# Substitutions in a minibinder against a bacterial N-acetyltransferase

The target is 2,3,4,5-tetrahydropyridine-2,6-dicarboxylate N-acetyltransferase from Bacillota.

Target sequence: MPYEYDGIKPKIDETVFIAPGAIVVGRVEIGPNSSIWYNSVVRADVDTITIGSRTNIQDGSILHEHTGFPLVIGDRVTVGHRALLHGCTIEDDAYIGMGVIVLNGAHVGAGAVVGAGSLVLQGQRIPAGMLAMGLPAKVVRELKEGEYERFRGAVGRYQNLAEIHNRLLE

Starting binder sequence: LYDPNDPEFQAFVRSILELIASTNASEEEVEDNAWAIAIAFYEDEDEIEAQTEEYMNYVRALRQ

Here is the predicted structure of the unmutated complex.
Amino acid sequence: MPYEYDGIKPKIDETVFIAPGAIVVGRVEIGPNSSIWYNSVVRADVDTITIGSRTNIQDGSILHEHTGFPLVIGDRVTVGHRALLHGCTIEDDAYIGMGVIVLNGAHVGAGAVVGAGSLVLQGQRIPAGMLAMGLPAKVVRELKEGEYERFRGAVGRYQNLAEIHNRLLE
Amino acid sequence: LYDPNDPEFQAFVRSILELIASTNASEEEVEDNAWAIAIAFYEDEDEIEAQTEEYMNYVRALRQ
């Protein structure tokens, strides 16, 4: 359920699916065809959170920001189950694996993949198109075209799933 | 590329698979995440597929 904070209501495109148990609070903008899944938290009470179009925030993920560190998530981003994104920038087409933590000021470049369980440190930059993994995350190699296309496939799957789940919950 | 025979990398991967198994993610989401691990060790498609299936079997066993 979207909640007002300090007189500010979230701006959520009418096409966005918000699953039961998802909490969206404050200075949040969410673009068309995105989805916020079960028990996720999107809380912007000290800065802003911007989520682009066709982006999915999977079950139990926590999105928050810090003063001077807005959370910016681009278009066609997949954010895996139980990820924690705090005050960072995730560019278009990136894939954030399950349980990943991305800290203030970190930057995940367009089309990059951060493997499950990884920790992206404060201010760390993962270049566009790269695979990164680890605690802390290290760049492993550049993704091949076919590999990139596989991860992008999640975008369409989650758009379809959002339609299905929306009908189920009606 | 990481060395698939390094015991430290093997232990690290098992920890990630435990994390993945503890979610309520579908097998399709689990597979994409397992595949992302496999491509850190292999570039050959057949090896990636084989390793991914081994990871999937591990996750399935943990969930039972």
């Amino acid at each position: 359920m979207p909640y007002e904070y300090d007189g500010i209501k979230p701006k959520i495109d009418e096409t966005v699916f918000i699953a039961p148990g998802a909490i969206v609070v404050g200075r949040v903008e969410i673009g068309p065809n995105s989805s916020i899944w079960y028990n996720s938290v999107v809380r912007a009470d000290v800065d802003t959170i911007t989520i682009g179009s066709r982006t999915n925030i999977q079950d139990g993920s926590i999105l928050h920001e810090h003063t001077g560190f807005p959370l910016v998530i681009g278009d066609r981003v997949t954010v895996g189950h139980r990820a924690l994104l705090h005050g960072c920038t995730i560019e278009d087409d990136a894939y954030i694996g399950m349980g990943v933590i991305v800290l203030n000021g970190a930057h995940v470049g367009a089309g990059a993949v951060v493997g499950a369980g990884s920790l992206v440190l404060q201010g760390q930059r993962i270049p566009a198109g790269m695979l990164a993994m680890g605690l802390p995350a290290k760049v492993v190699r550049e993704l091949k075209e076919g590999e990139y296309e596989r991860f992008r496939g999640a975008v369409g799957r989650y758009q379809n799933l959002a339609e299905i789940h929306n009908r189920l919950l009606e | 590329l990481y060395d698939p025979n390094d015991p430290e990398f093997q232990a690290f991967v098992r920890s990630i698979l435990e994390l993945i198994a503890s979610t309520n993610a579908s097998e399709e989401e689990v597979e994409d995440n397992a595949w992302a691990i496999a491509i850190a060790f292999y570039e050959d498609e057949d090896e990636i597929e084989a390793q991914t299936e081994e990871y999937m079997n591990y996750v399935r066993a943990l969930r039972q």

All structures and binding effects here are model predictions, so experiments might show something different.

## 1. Glu29Asp

Glu29, in the binder's second helix, rests against target Tyr158. What is the expected effect of Glu29Asp on binding?

Prediction: Binding is expected to strengthen. Asp29 stays against target Tyr158, hydrogen-bonds to it and forms a salt bridge with Arg157, while binder Glu31 pairs with target Arg150. The shorter side chain probably positions its carboxylate better. This mutant becomes the parent sequence, the best design so far, on which further substitutions are made.

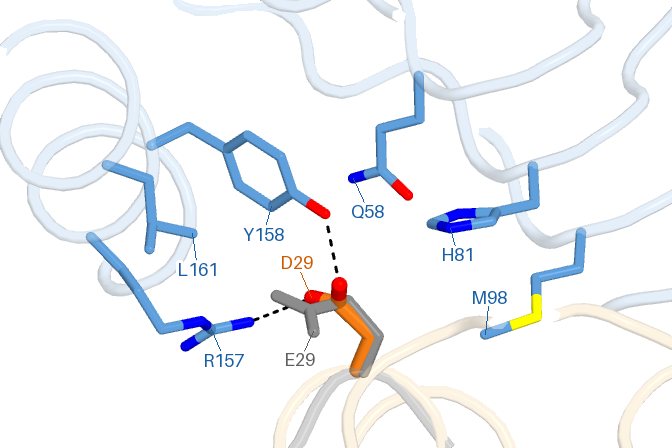
Glu29Asp, with the old side chain gray, the new one orange and target residues, including Arg157 and Tyr158, blue. Each close-up shows one of several predicted models, with close polar atoms joined by dashes; the description keeps to bonds found in a majority of the models.

## 2. Glu43Gln

Binder loop residue Glu43 touches target Arg141 and hydrogen-bonds through its backbone to Lys144. Does Glu43Gln improve on the parent sequence?

Prediction: No, modelled binding is on a par, and Glu43 stays. Gln43 loses the contact with target Arg141 but keeps the backbone bond, which needs no side-chain charge.

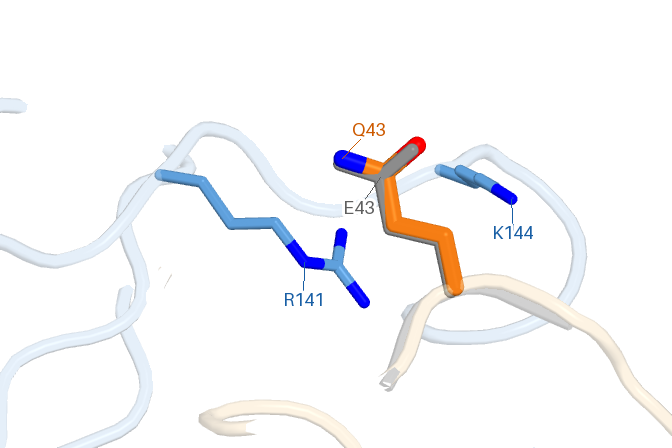
Glu43Gln beside target Arg141 and Lys144.

## 3. Glu28Ser

Glu28, in the binder's second helix, lies against target Arg157 and forms a salt bridge with it. Would Glu28Ser be worth keeping?

Prediction: Not especially; computed binding barely changes, so Glu28 stays. Ser28 still touches the arginine without the salt bridge, which may be dispensable because binder Asp29 also pairs with that residue.

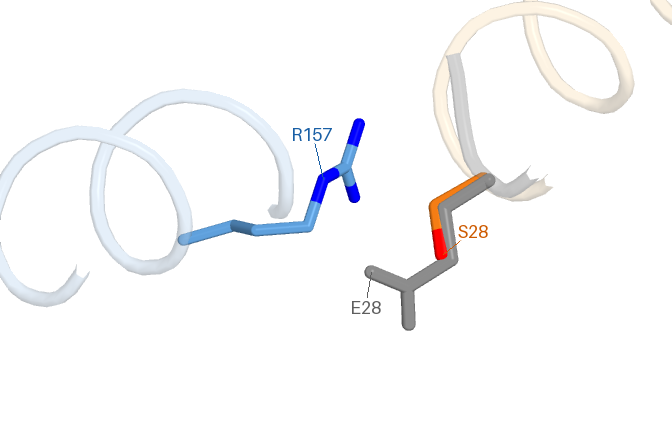
Glu28Ser beside target Arg157.

## 4. Ala40Phe

Ala40, in the binder's second helix, sits against target Met133 and Val140. How is Ala40Phe expected to affect binding?

Prediction: Binding is expected to weaken, and Ala40 stays. Phe40 keeps both contacts and also reaches target Leu131 and Ala132. Binder Glu43 trades its backbone bond to target Lys144 for a salt bridge. The ring may be too bulky here, shifting the neighbouring loop.

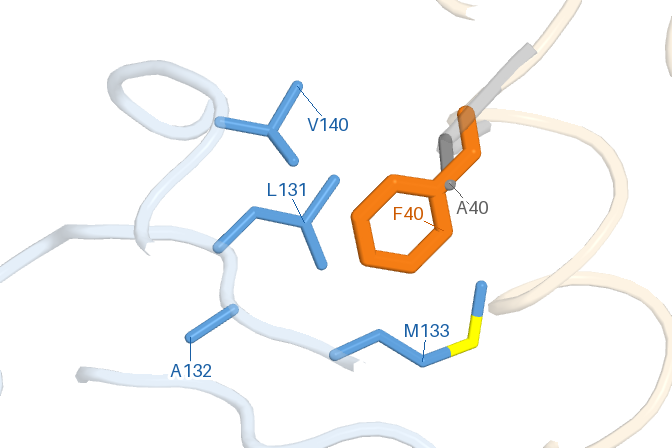
Ala40Phe with target Leu131, Ala132, Met133 and Val140.

## 5. Glu31Val

Glu31, in the binder's second helix, forms a salt bridge with target Arg150. Does the Glu31Val mutant bind better than the parent sequence?

Prediction: No, predicted binding is similar, and Glu31 is retained. Uncharged Val31 only grazes the arginine, suggesting that this salt bridge contributes little.

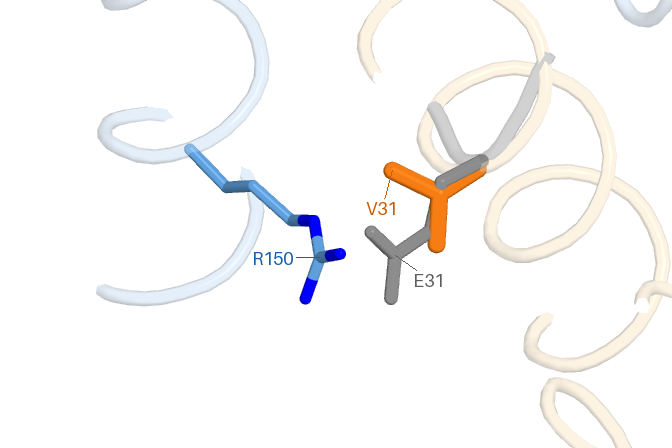
Glu31Val near target Arg150.

## 6. Ala36Glu

Ala36, in the binder's second helix, meets target Phe151. Would Ala36Glu be worth adopting?

Prediction: No, modelled binding declines with it. Glu36 touches target Val113, Gly115 and Phe151 and hydrogen-bonds to the backbone of Ala116. Burying a charge in this largely nonpolar spot probably costs more than the new bond repays.

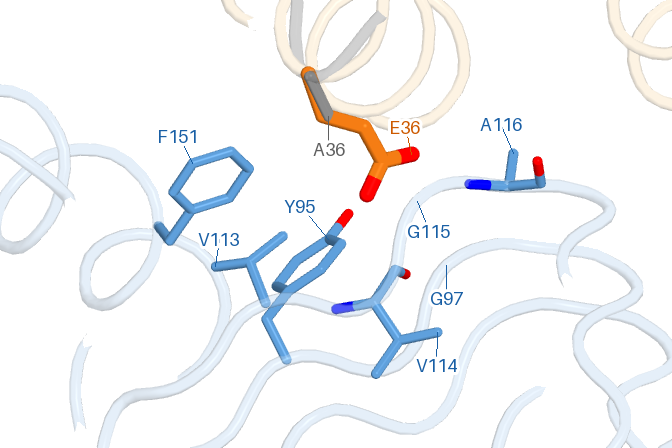
Ala36Glu among target Val113, Gly115, Ala116 and Phe151.

## 7. Ile37Ala

Ile37, in the binder's second helix, leans on target Met133. What effect is expected from Ile37Ala?

Prediction: Essentially none is expected, and Ile37 stays. Ala37 hardly reaches the methionine, and binder Leu19 loses contact with target Met98. The isoleucine's bulk appears nonessential.

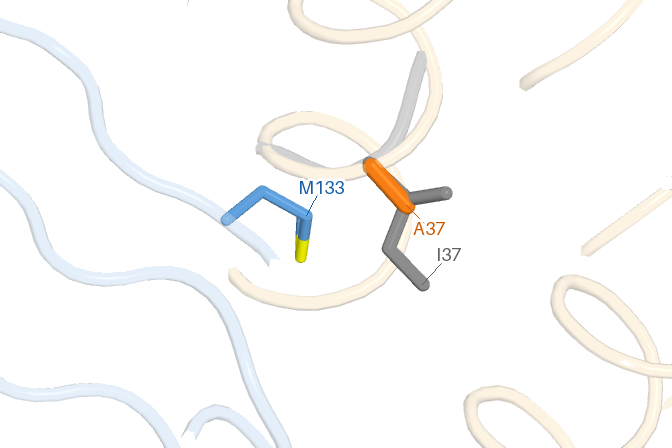
Ile37Ala beside target Met133.

## 8. Ile39Thr

Ile39, in the binder's second helix, contacts target Leu131 and Phe151, and its backbone hydrogen-bonds to Arg141. Does Ile39Thr improve binding?

Prediction: No, computed binding is level with the parent sequence, which stands. Thr39 keeps only the backbone bond. Binder Phe41 now touches target Met133, and the backbone of binder Tyr42 bonds to target Arg141, perhaps offsetting the lost nonpolar contacts.

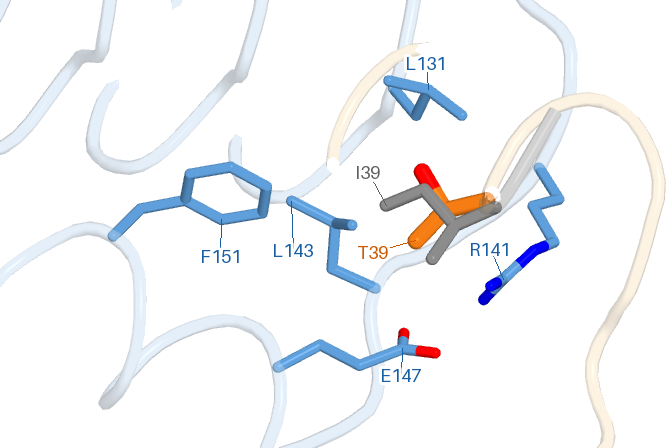
Ile39Thr with target Leu131, Arg141 and Phe151.

## 9. Ala25Gly

Ala25, in the loop between the binder's first and second helices, nestles against target His81 and Met98. Is Ala25Gly worth keeping?

Prediction: Not especially; predicted binding hardly moves, so Ala25 stays. Glycine only brushes those residues, implying that alanine's methyl group adds little.

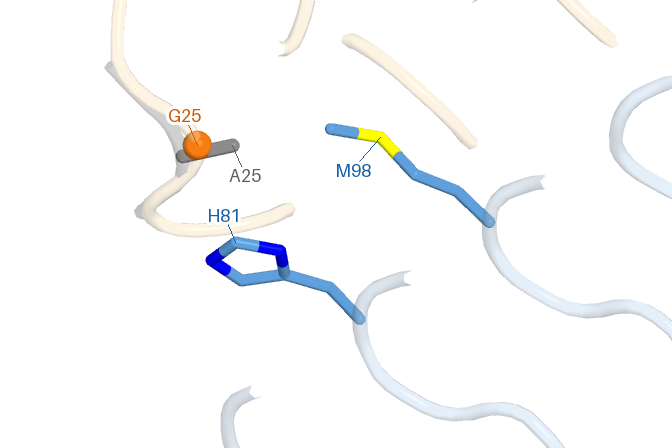
Ala25Gly near target His81 and Met98.

## 10. Asn33Glu

Asn33, in the binder's second helix, hydrogen-bonds to target Tyr95 and the Met98 backbone, and touches Met98 and Ala116. What should Asn33Glu do to binding?

Prediction: No real change is expected, and Asn33 stays. Glu33 keeps both bonds, adds one to the backbone of target Ala116, and lies along Tyr95, Gly97 and Met98. Binder Ile37 loses contact with target Met133. The cost of stripping water from a carboxylate may cancel the extra bond.

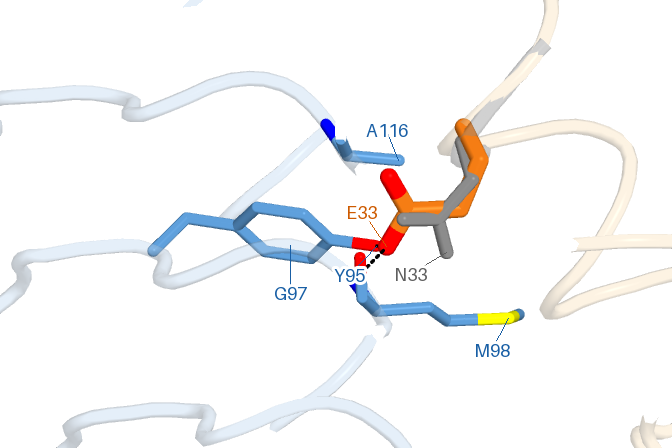
Asn33Glu with target Tyr95, Gly97, Met98 and Ala116.

## 11. Glu28Leu

Binder Glu28 both touches target Arg157 and pairs with its charge. Does Glu28Leu outperform the parent sequence?

Prediction: No, modelled binding is comparable, and Glu28 remains. Leucine, like serine, keeps the contact without the salt bridge, again suggesting that charge is optional here.

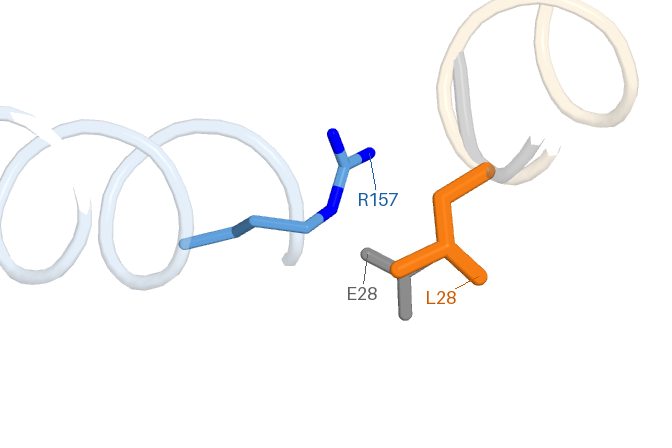
Glu28Leu beside target Arg157.

## 12. Ser22Gln

Ser22, at the end of the binder's first helix, hydrogen-bonds to target Arg82 through both side chain and backbone. Would Ser22Gln be worth adopting?

Prediction: Not particularly; computed binding is much the same, so Ser22 stays. Gln22 finds no lasting partner on the target, and binder Ile20 loses contact with target Ala116. The serine's bonds may be worth little because water can replace them.

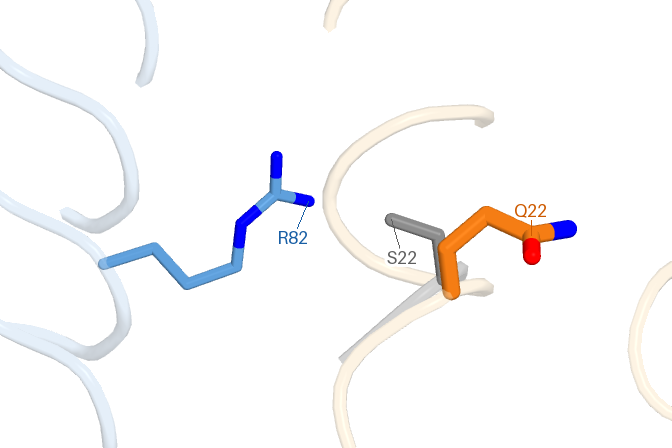
Ser22Gln near target Arg82.

## 13. Ile37Trp

Binder Ile37 makes a nonpolar contact with target Met133. What is the expected effect of Ile37Trp?

Prediction: Binding is expected to stay about the same, and Ile37 is retained. Trp37 keeps that contact and hydrogen-bonds to the backbone of target Ala116, while binder Ile16 reaches target Gly117. However, binder Tyr2 loses its hold on target Met133 and Val140, so gains and losses plausibly cancel.

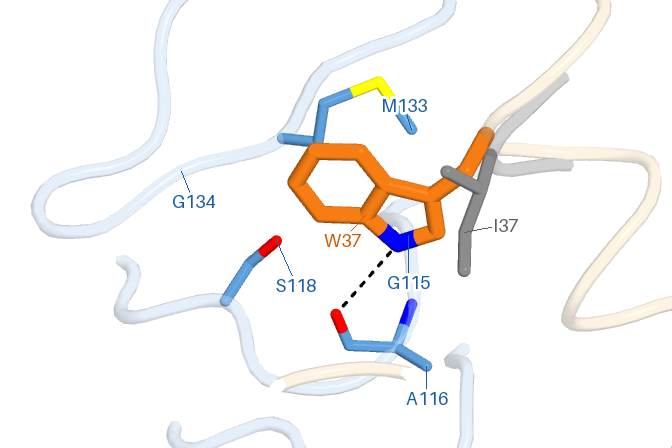
Ile37Trp with target Ala116, Ser118 and Met133.

## 14. Ile39Leu

Binder Ile39 rests on target Leu131 and Phe151, with a backbone hydrogen bond to Arg141. Does Ile39Leu improve on the parent sequence?

Prediction: Yes, predicted binding improves, and this mutant becomes the parent sequence. Leu39 keeps the backbone bond and the contact with target Phe151, leaving Leu131 to lie against Arg141 and Glu147. Binder Asp32 loses its salt bridge to target Arg150. Leucine branches farther from the backbone than isoleucine or threonine, which may suit both the helix and this surface.

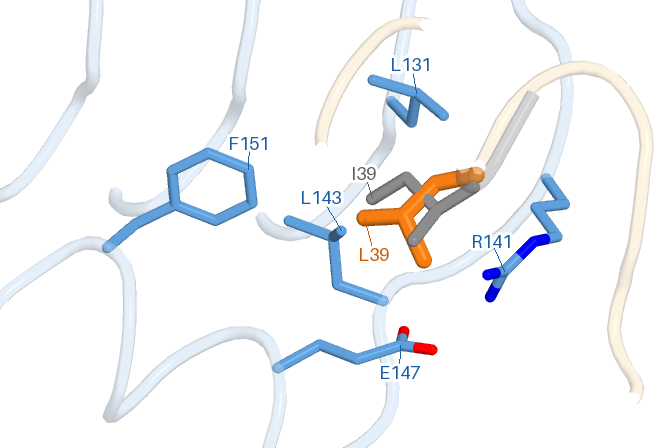
Ile39Leu among target Leu131, Arg141, Glu147 and Phe151.

## 15. Ala40Trp

Binder Ala40 touches target Met133 and Val140. Would Ala40Trp be worth keeping?

Prediction: No, computed binding declines, and Ala40 stays. Trp40 touches the same residues. Binder Glu28 gains a salt bridge to target Arg157, and binder Tyr42 a backbone bond to target Arg141. However, binder Tyr2 loses its bond to the target Met133 backbone, and binder Leu39 no longer lies against target Arg141. As with phenylalanine, a large ring seems to displace its neighbours.

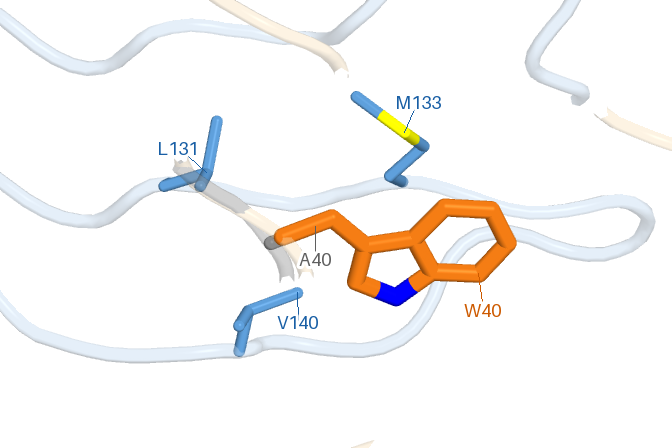
Ala40Trp with target Leu131, Met133 and Val140.

## 16. Ile16Ala

Ile16, in the binder's first helix, sits against target Ala116. How is Ile16Ala expected to affect binding?

Prediction: It is expected to enhance binding, and it joins the parent sequence. Ala16 keeps the contact, while binder Phe9 reaches target Met133 and binder Phe12 reaches target Gly117 and Ser118. Binder Ser22 loses its backbone bond to target Arg82. The smaller side chain probably lets the helix's aromatic rings settle closer to the target.

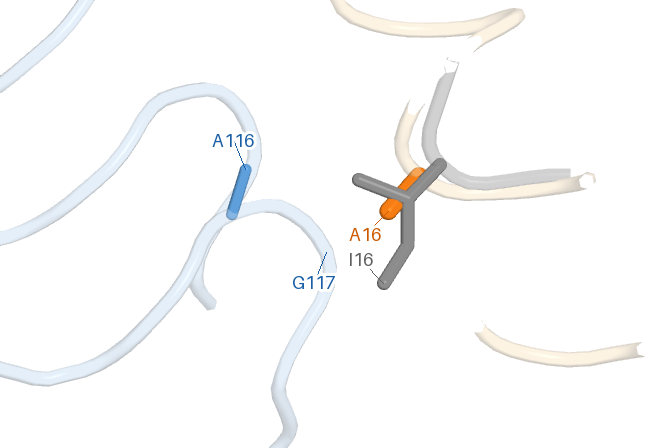
Ile16Ala beside target Ala116 and Gly117.

## 17. Asn33Asp

Binder Asn33 contacts target Met98 and Ala116, hydrogen-bonding to Tyr95 and the Met98 backbone. Does the Asn33Asp mutant bind better than the parent sequence?

Prediction: No, modelled binding is on a par, and Asn33 stays. Asp33 preserves these interactions, and both it and binder Asp32 now rest against target Tyr95. Asparagine, glutamate and aspartate share the bonds to target Tyr95 and Met98, which may explain their similar showing.

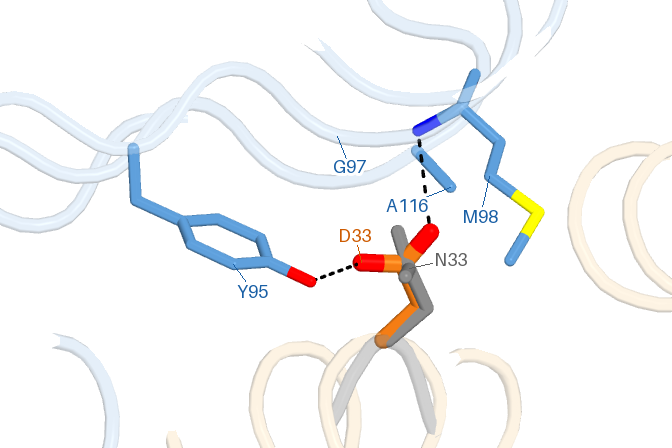
Asn33Asp with target Tyr95, Gly97, Met98 and Ala116.

## 18. Glu28Asp

Binder Glu28 lies alongside target Arg157 in a salt bridge. Is Glu28Asp worth adopting?

Prediction: Not especially; predicted binding barely changes, so Glu28 stays. Asp28 touches the arginine but makes no salt bridge, perhaps for lack of reach, and binder Asp32 gains contact with target Tyr95. The ion pair again looks dispensable.

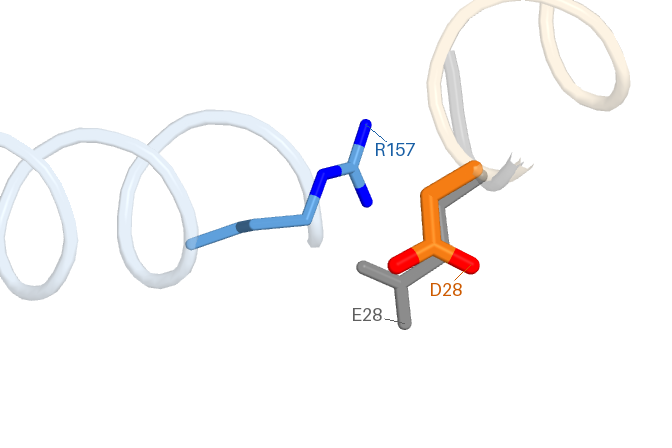
Glu28Asp beside target Arg157.

## 19. Glu28Phe

Binder Glu28 offers target Arg157 both surface contact and an opposite charge. What effect is expected from Glu28Phe?

Prediction: No appreciable effect is expected, and the parent sequence stands. Phe28 rests against the arginine, as serine, leucine and aspartate do. This position seems largely indifferent to size and charge.

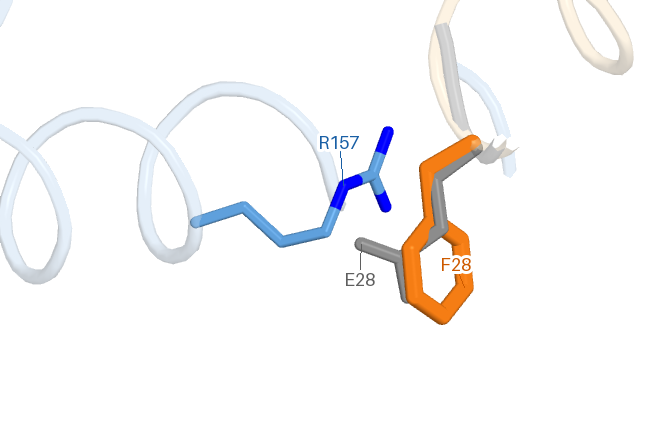
Glu28Phe beside target Arg157.

## The resulting design

The best design overall is Ile16Ala/Glu29Asp/Ile39Leu. It is predicted to bind far better than the starting binder, and its interface is modelled with confidence.

Final binder sequence: LYDPNDPEFQAFVRSALELIASTNASEEDVEDNAWAIALAFYEDEDEIEAQTEEYMNYVRALRQ

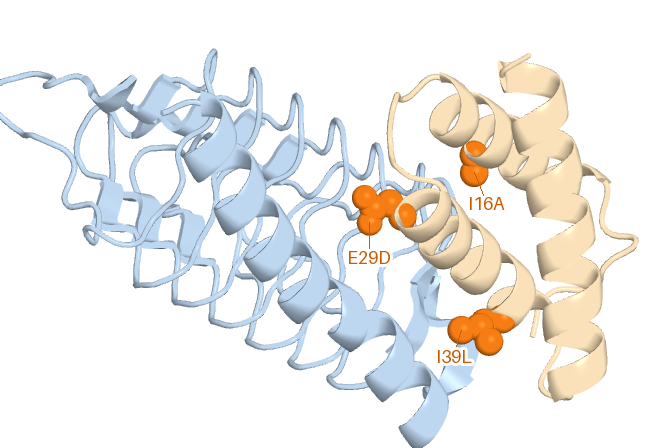
The whole complex, with the target pale blue, the binder pale orange and the Ile16Ala/Glu29Asp/Ile39Leu side chains as orange spheres.

## What this target wants from a binder

The predictions favor a close nonpolar fit along the binder's first helix. A small alanine at position 16 accompanies Phe9 and Phe12 against the target surface around Met133, while binder Leu19 and Ile20 cover target Met98. In the second helix, binder Trp35, Ala36 and Leu39 gather around target Phe151, with leucine preferred to isoleucine or threonine at position 39.

Among polar contacts, the predictions favor aspartate over glutamate at binder position 29, facing target Arg157 and Tyr158. Position 33 accepts asparagine, aspartate or glutamate, each hydrogen-bonding to target Tyr95 and the Met98 backbone. Binder positions 22, 25, 28, 31, 37 and 43 tolerate the substitutions tried, without predicted gain.

The choices to avoid are large aromatic rings at binder position 40 and glutamate at position 36. At both sites the predictions favor alanine, even where a bigger side chain touches more of the target.